# Mutating a minibinder against an insect PNT domain

The target is a PNT domain-containing protein from Neoptera, possibly a single domain of a longer chain.

Target sequence: MQLTMGVQTELRSWEWRTCLPPCPEPELPKDPRCWSRSDVAAWLHFMAMVHHLRVPLDRFLFNGKALCLMSMDMFLGRVPLGGKLLYKDFQIRLGRAMYSSC

Starting minibinder, 76 residues: MEFTIEIDGIEFKVFIDKDEDGNYYVLAMEGNIDAQFYLKKKTLSVKEQYPGEPSEEFKKRIDEVIEIVKEIVKQQ

Structure prediction before any mutation:
């Protein structure tokens, strides 16, 4: 694979111009409160690819704990088209983690 | 690194995340509004960005937050 430059990402196993399935979901901690800055970037990249969103990743240079404090308006301020979707997906993941952690 | 700062009676929650080069990504939140800035450790230069159109009062408070964060990272 000539496009493999020693860096492997979920997107690398895929080319959108082929009949292969879409980008697989990244391997993230189940609890978004444990996400590193890199985990946040991976999540946003995945959501942008799957939902065809334009997400300015440089507006999300922080960890999952910081995301937990962000309102829907703060997501919309960063991503006017699709920010609500990102907010809701994050809240679903957070809610699932809160029920699973004891 | 996370902490709370009070500027003129207004509480800010501050998140600092070190990058691979040892510089800092900083998020400062005052309720529903925030600013991000990137702070280079060696030069203490700052590049800031605001979502939307922040008030001048908010920008002034962020300038104070920036100076406090600079002092904190000098101690590192």
């Amino acid at each position: 694979m000539q496009l493999t430059m020693g860096v492997q990402t979920e997107l690398r196993s895929w080319e959108w111009r082929t009949c292969l399935p879409p980008c697989p979901e990244p391997e993230l901690p189940k609890d978004p409160r444990c996400w590193s800055r890199s985990d946040v970037a991976a999540w946003l990249h995945f959501m942008a690819m799957v939902h065809h969103l334009r997400v300015p990743l440089d507006r999300f240079l922080f960890n999952g704990k910081a995301l937990c404090l962000m309102s829907m308006d703060m997501f919309l301020g960063r991503v006017p088209l699709g920010g609500k979707l990102l907010y809701k997906d994050f809240q679903i993941r957070l809610g699932r983690a809160m029920y699973s952690s004891c | 690194m996370e902490f709370t700062i009070e500027i003129d009676g207004i509480e800010f929650k501050v998140f600092i995340d070190k990058d691979e080069d040892g510089n800092y990504y900083v998020l400062a939140m005052e309720g529903n509004i925030d600013a991000q800035f990137y702070l280079k450790k060696k030069t203490l230069s700052v590049k800031e960005q605001y979502p939307g159109e922040p008030s001048e009062e908010f920008k002034k408070r962020i300038d104070e937050v920036i100076e406090i964060v600079k002092e904190i990272v000098k101690q590192q």

The binder's strands face a target site with a hydrophobic patch (Leu61, Phe62, Ala66, Leu69, Met70, Met74), basic residues (Arg37, Arg59, Lys65, Arg78) and other polar groups (Asp58, Asn63, Ser71, Asp73). All structures and outcomes here are model predictions, and none is an experimental measurement.

Each step mutates the reference, the best design so far, which changes only when a variant outranks it. Mutated positions always belong to the binder.

## Step 1: F15N and M29V

The modelled interface improves greatly, and this variant becomes the reference. On strand 2, Phe15 lay against target Lys65, Ala66 and Leu69; Asn15 keeps Ala66 and hydrogen-bonds to target Asn63. On strand 3, Val29 retains methionine's contacts with target Leu69 and Met74 but loses Met70. Smaller side chains may let the sheet sit closer, since binder Leu27 now reaches Ala66, though neither mutation is isolated.

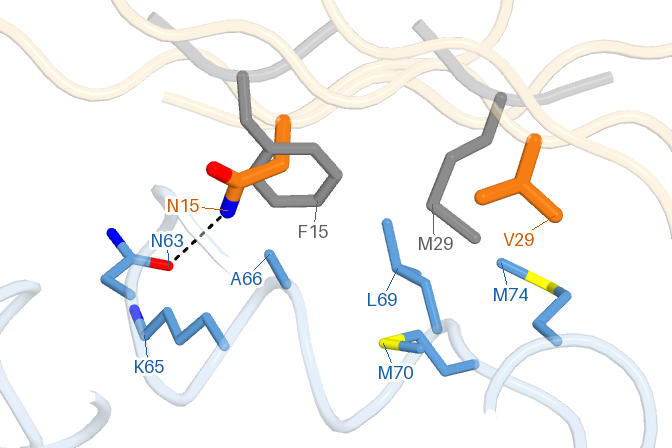
F15N and M29V near target Asn63, Ala66, Leu69 and Met74, with old side chains gray, new ones orange and target residues blue. These views use one predicted model apiece and draw its polar contacts as dashes; only those that persist from model to model count as bonds in the text.

## Step 2: Y25H and Q36L

This pair scores below the reference. His25, on strand 3, preserves tyrosine's contacts with target Arg37 and Leu61. Leu36, on strand 4, still meets target Arg59 and Phe62 but cannot make glutamine's hydrogen bond to Arg78, the likelier cost.

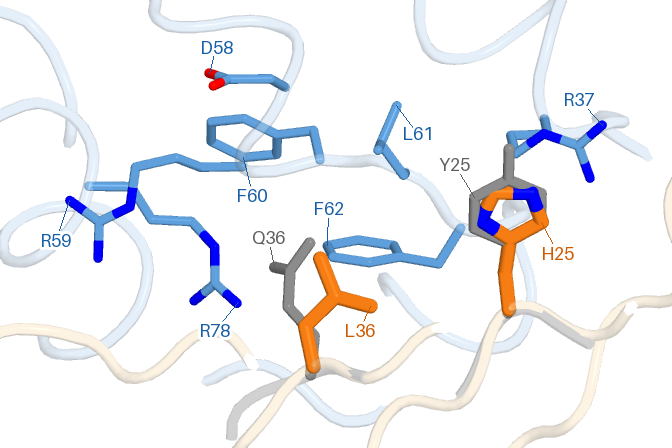
Y25H and Q36L near target Arg37, Arg59, Leu61, Phe62 and Arg78.

## Step 3: N15F and Y25H

Predicted binding is sharply reduced, and the binder cannot be placed reliably. Restoring phenylalanine removes the group that bonds to target Asn63 and adds bulk beside Ala66. This suggests that Asn15 matters, although His25 may contribute.

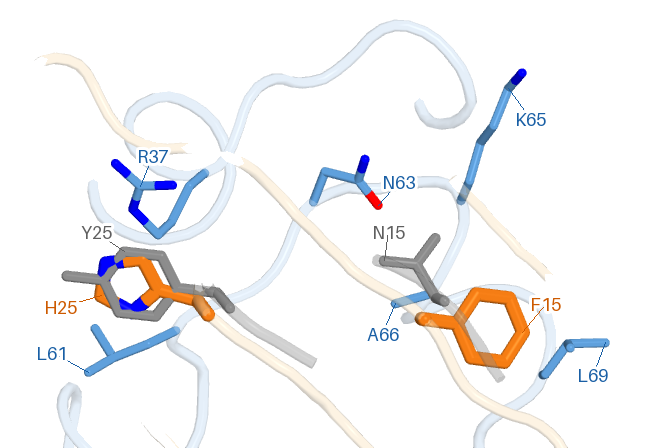
N15F and Y25H near target Arg37, Leu61, Asn63 and Ala66.

## Step 4: K18P and Q36L

These mutations are predicted to be severely damaging, leaving the binding mode uncertain. Lys18 only grazes target Arg37, but proline lacks a backbone NH and could distort strand 2, compounding the loss of Gln36's bond to target Arg78.

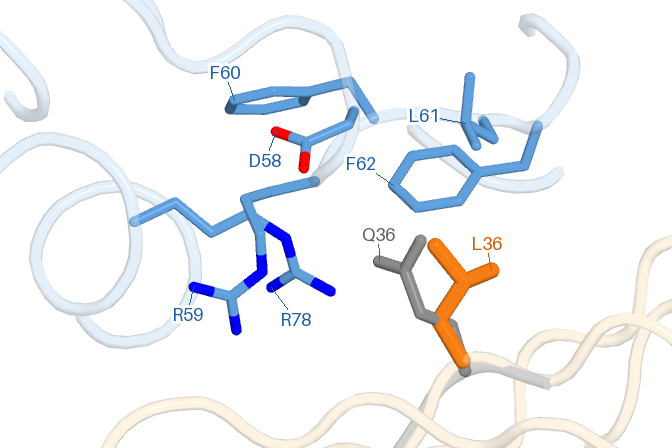
Q36L, overlaid on the reference pose, near target Arg59, Phe62 and Arg78.

## Step 5: Y25H and Q75N

Predicted binding is essentially unchanged. Histidine's ring again meets target Arg37 and Leu61, while helical position 75 has no lasting target contact in either form. His25 therefore seems acceptable here, pointing to Q36L and N15F as the main liabilities in steps 2 and 3.

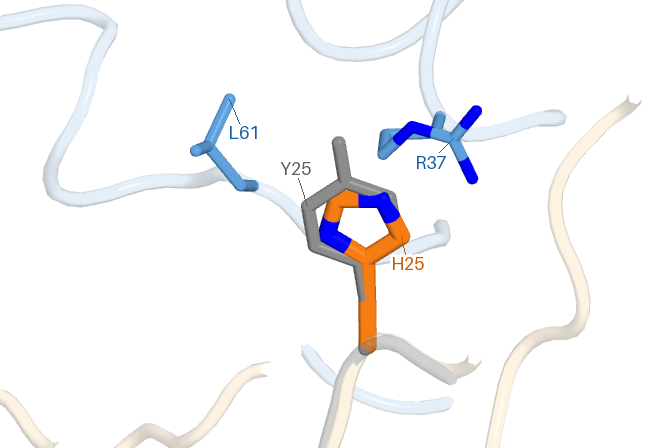
Y25H beside target Arg37 and Leu61.

## Step 6: K13R and I33Q

Both are predicted to be tolerated, without a gain. Arg13, on strand 2, lies against target Leu69 as lysine did, presumably through its aliphatic stem. Position 33 stays clear of the target. Binder Gln49 loses its hydrogen bond to target Arg59 at no evident cost.

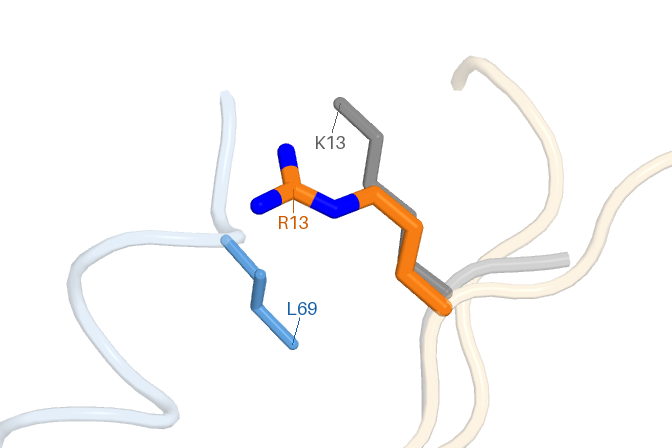
K13R beside target Leu69.

## Step 7: N32W and Y50E

The modelled interface deteriorates drastically, with no dependable placement. Loop residue Asn32 hydrogen-bonded to target Ser71, a role for which tryptophan is probably too bulky. Tyr50, on strand 5, bonded to target Arg59 through backbone, so glutamate may act indirectly.

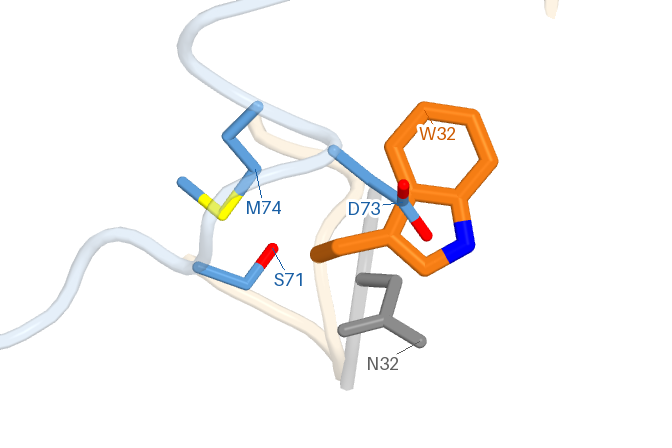
N32W, overlaid on the reference pose, near target Ser71, Asp73 and Met74.

## Step 8: E2P and N32L

The variant scores far below the reference, and its orientation is unresolved. Proline removes the acid lying against target Lys65 and may disturb strand 1. Leucine resembles asparagine in size but cannot hydrogen-bond to target Ser71. Either could be responsible.

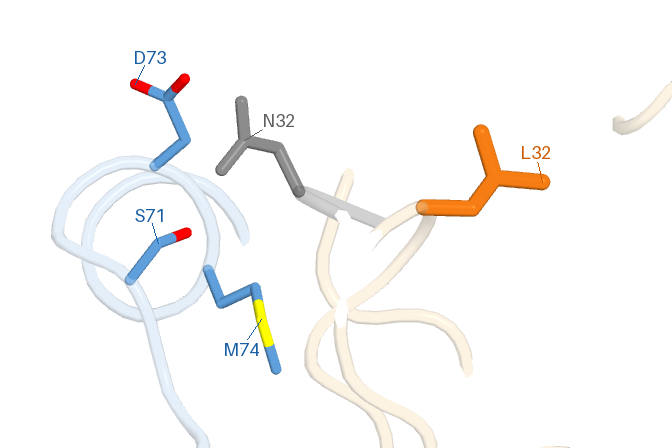
N32L, overlaid on the reference pose, near target Ser71, Asp73 and Met74.

## Step 9: V29I and D34Y

Together these are predicted to destabilize the complex severely, and no convincing arrangement emerges. Asp34, on strand 4, touched target Met74 and formed a salt bridge with Arg78, which neutral tyrosine cannot replace. Isoleucine may also crowd target Leu69 and Met74.

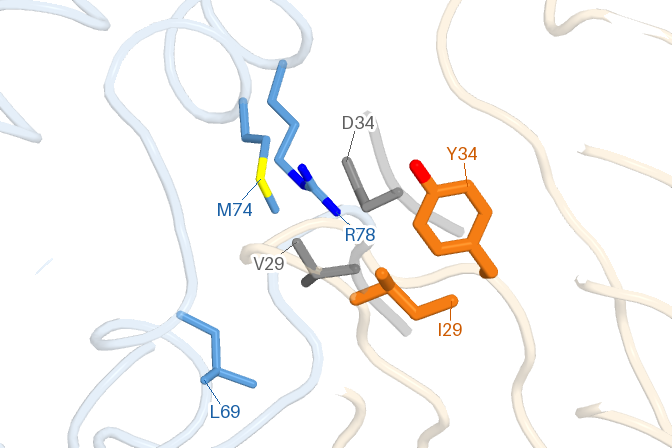
V29I and D34Y, overlaid on the reference pose, near target Leu69, Met74 and Arg78.

## Step 10: V14I and D34H

Predicted binding falls steeply, and the geometry is again uncertain. V14I is a conservative change without a persistent target contact, so suspicion rests on histidine removing the negative charge opposite target Arg78.

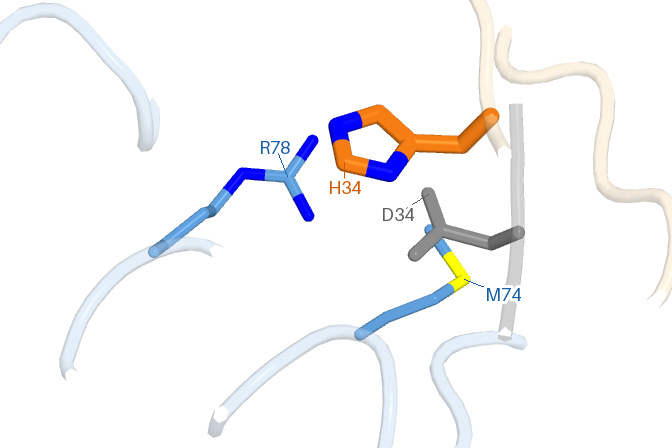
D34H near target Met74 and Arg78.

## Step 11: D17H and Y25I

The model finds this pair highly damaging and cannot settle on a complex. Asp17, on strand 2, formed a salt bridge with target Arg37 and touched Asn63. Histidine forfeits that charge, while isoleucine removes the ring beside target Arg37 and Leu61, so the arginine plausibly loses both partners.

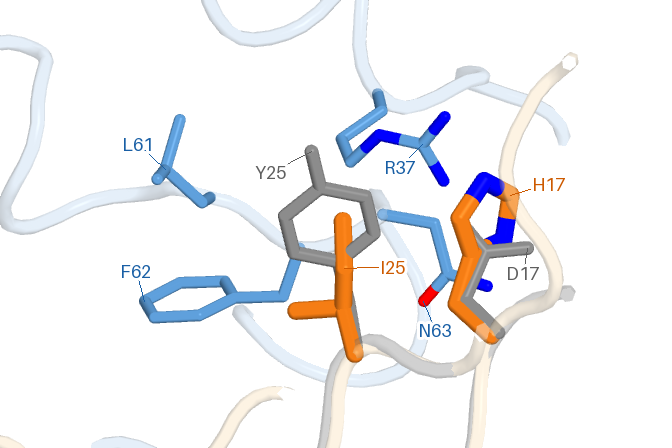
D17H and Y25I, overlaid on the reference pose, near target Arg37, Leu61 and Asn63.

## Step 12: E2D and D34L

The modelled interface deteriorates severely, leaving no trustworthy structure. Asp2 keeps the charge near target Lys65, with shorter reach. Leucine might suit target Met74 but cannot pair with Arg78. Loss of the acid at 34 is the common thread with steps 9 and 10.

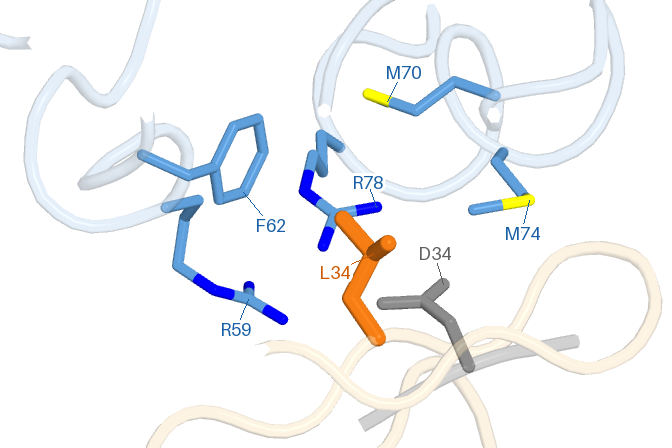
D34L, overlaid on the reference pose, near target Phe62, Met74 and Arg78.

## Step 13: E2R and K18M

Predicted binding is greatly reduced. Arg2 hydrogen-bonds to the backbone of target Lys65 and reaches Leu69, but brings positive charge near a lysine, which may outweigh those contacts. Met18, like lysine, only brushes target Arg37, and binder Gln36 loses touch with target Phe62.

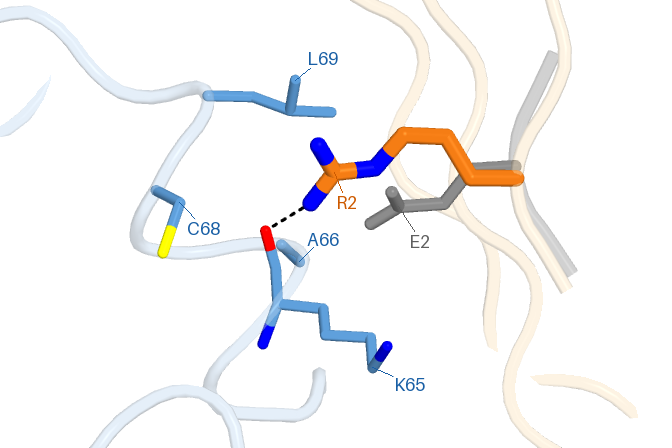
E2R near target Lys65 and Leu69.

## Step 14: E2M and L27V

This design scores below the reference. Met2 touches target Lys65 and Leu69 but offers no complementary charge. Val27, on strand 3, still meets target Phe62 and Ala66, perhaps filling the space less well than leucine. Binder Pro51 gains contacts with target Arg59 and Arg78, while binder Gln49 loses its bond to Arg59.

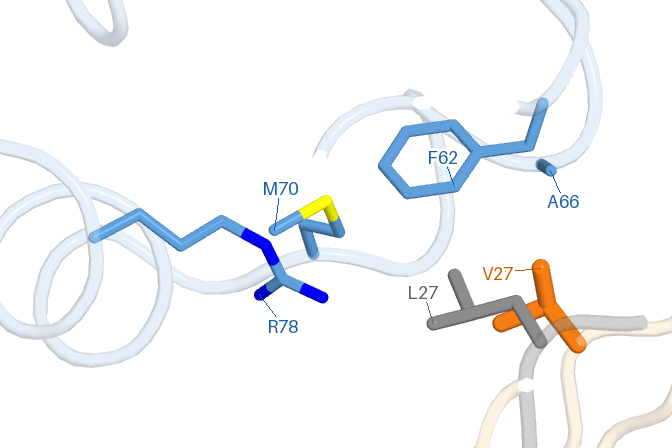
L27V near target Phe62 and Ala66.

## Step 15: Y25K and P51W

The pair is predicted to destabilize the complex strongly. Lys25 keeps the contacts with target Arg37 and Leu61 but probably repels the arginine. On strand 5, Trp51 rests against target Arg59 and Arg78, where proline only skimmed Arg59. Its bulk may shift the sheet, as binder Val29, Gln36 and Gln49 all lose contacts.

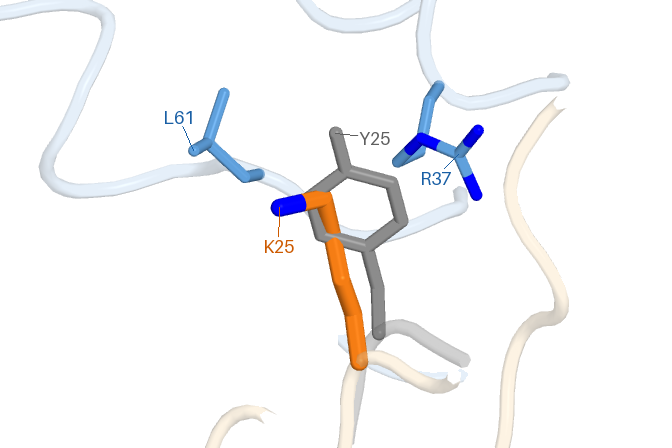
Y25K beside target Arg37 and Leu61.

## Step 16: N15D and D21K

Here the modelled interface deteriorates greatly. Asp15 still touches target Ala66, but the hydrogen bond to Asn63 disappears. Loop position 21 stays off the interface, so the likelier cause is exchanging a neutral amide for a carboxylate, which cannot donate a hydrogen bond.

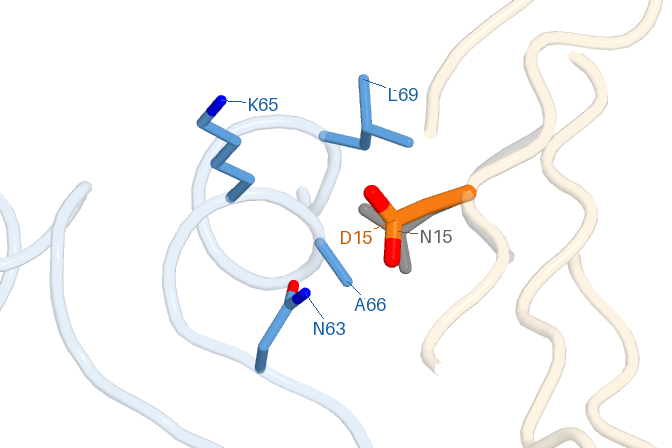
N15D near target Asn63 and Ala66.

## Step 17: D19N and Q36L

This variant scores far below the reference and cannot be positioned with confidence. Leu36 again lacks a group to bond with target Arg78. Asp19, on strand 2, hardly contacts target Arg37, but neutralizing it may weaken longer-range attraction.

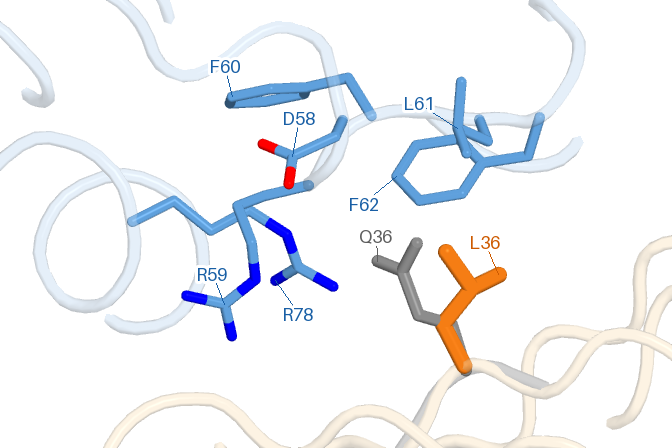
Q36L, overlaid on the reference pose, near target Arg59, Phe62 and Arg78.

## Step 18: Y38I and P51S

These mutations are predicted to be advantageous, and the variant becomes the reference. Ile38, on strand 4, lightly touches target Leu61, whereas tyrosine had no consistent contact. Ser51, like proline, only skims target Arg59. Binder Val29, Gln36 and Gln49 lose contacts with target Leu69, Phe62 and Asp58 respectively, so the contacts do not explain the gain.

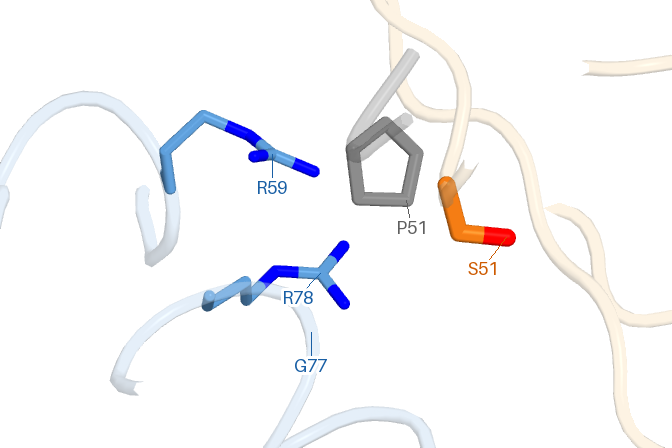
P51S near target Arg59, Gly77 and Arg78.

## Step 19: E11I and Y25H

Predicted binding is reduced relative to the new reference. Position 11, on strand 2, stays away from the target, His25 keeps target Arg37 and Leu61, and binder Tyr50 gains a backbone hydrogen bond to target Arg59. No contact accounts for the decline, and either mutation could contribute.

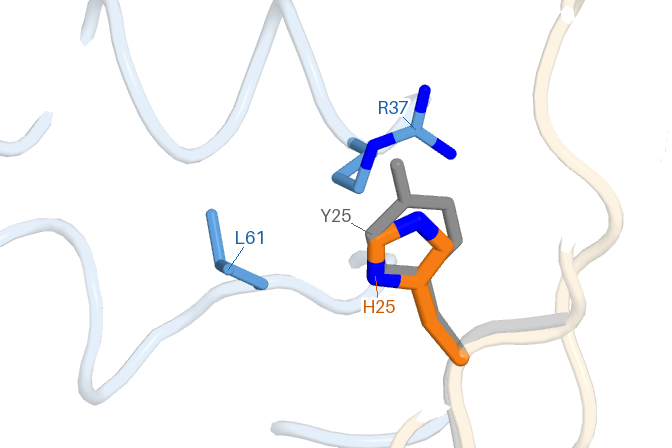
Y25H beside target Arg37 and Leu61.

## The resulting design

The best design comes from step 18 and carries F15N, M29V, Y38I and P51S. It scores far above the starting design, with a confidently predicted interface.

Final sequence: MEFTIEIDGIEFKVNIDKDEDGNYYVLAVEGNIDAQFILKKKTLSVKEQYSGEPSEEFKKRIDEVIEIVKEIVKQQ

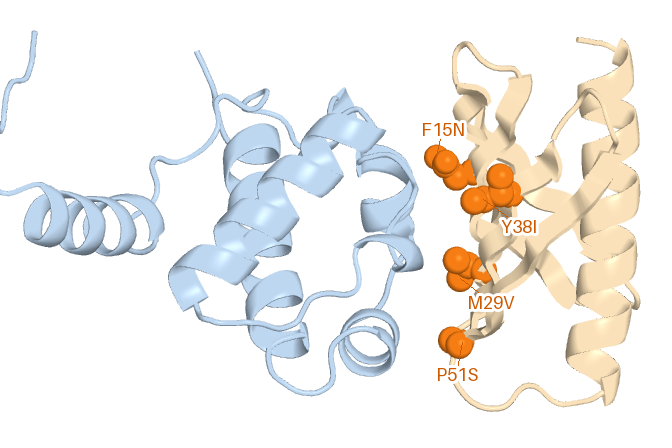
The final complex, with the target pale blue, the binder pale orange and side chains differing from the start as orange spheres.

## What this target wants

The predictions favor a compact hydrophobic center surrounded by matched polar groups, although paired mutations make each preference an inference. Binder Leu27 covers target Phe62 and Ala66, Val29 meets Met74, and lysine or arginine at 13 lies against Leu69. Position 25 suits a ring, preferably tyrosine, beside target Arg37 and Leu61.

Acids are favored at binder positions 34, 17 and 2, facing target Arg78, Arg37 and Lys65. Neutral amides supply hydrogen bonds: Asn15 to target Asn63, Asn32 to Ser71 and Asp73, and Gln36 to Arg78 and the Asp58 backbone. Ile38 and Ser51 are favored as a pair, for reasons that remain unclear.

The predictions argue against replacing those acids and amides with hydrophobic residues, adding positive charge at 2 or 25, introducing proline at strand positions 2 or 18, and placing bulky rings at 15, 32 or 51. Extra contacts alone do not ensure better predicted binding.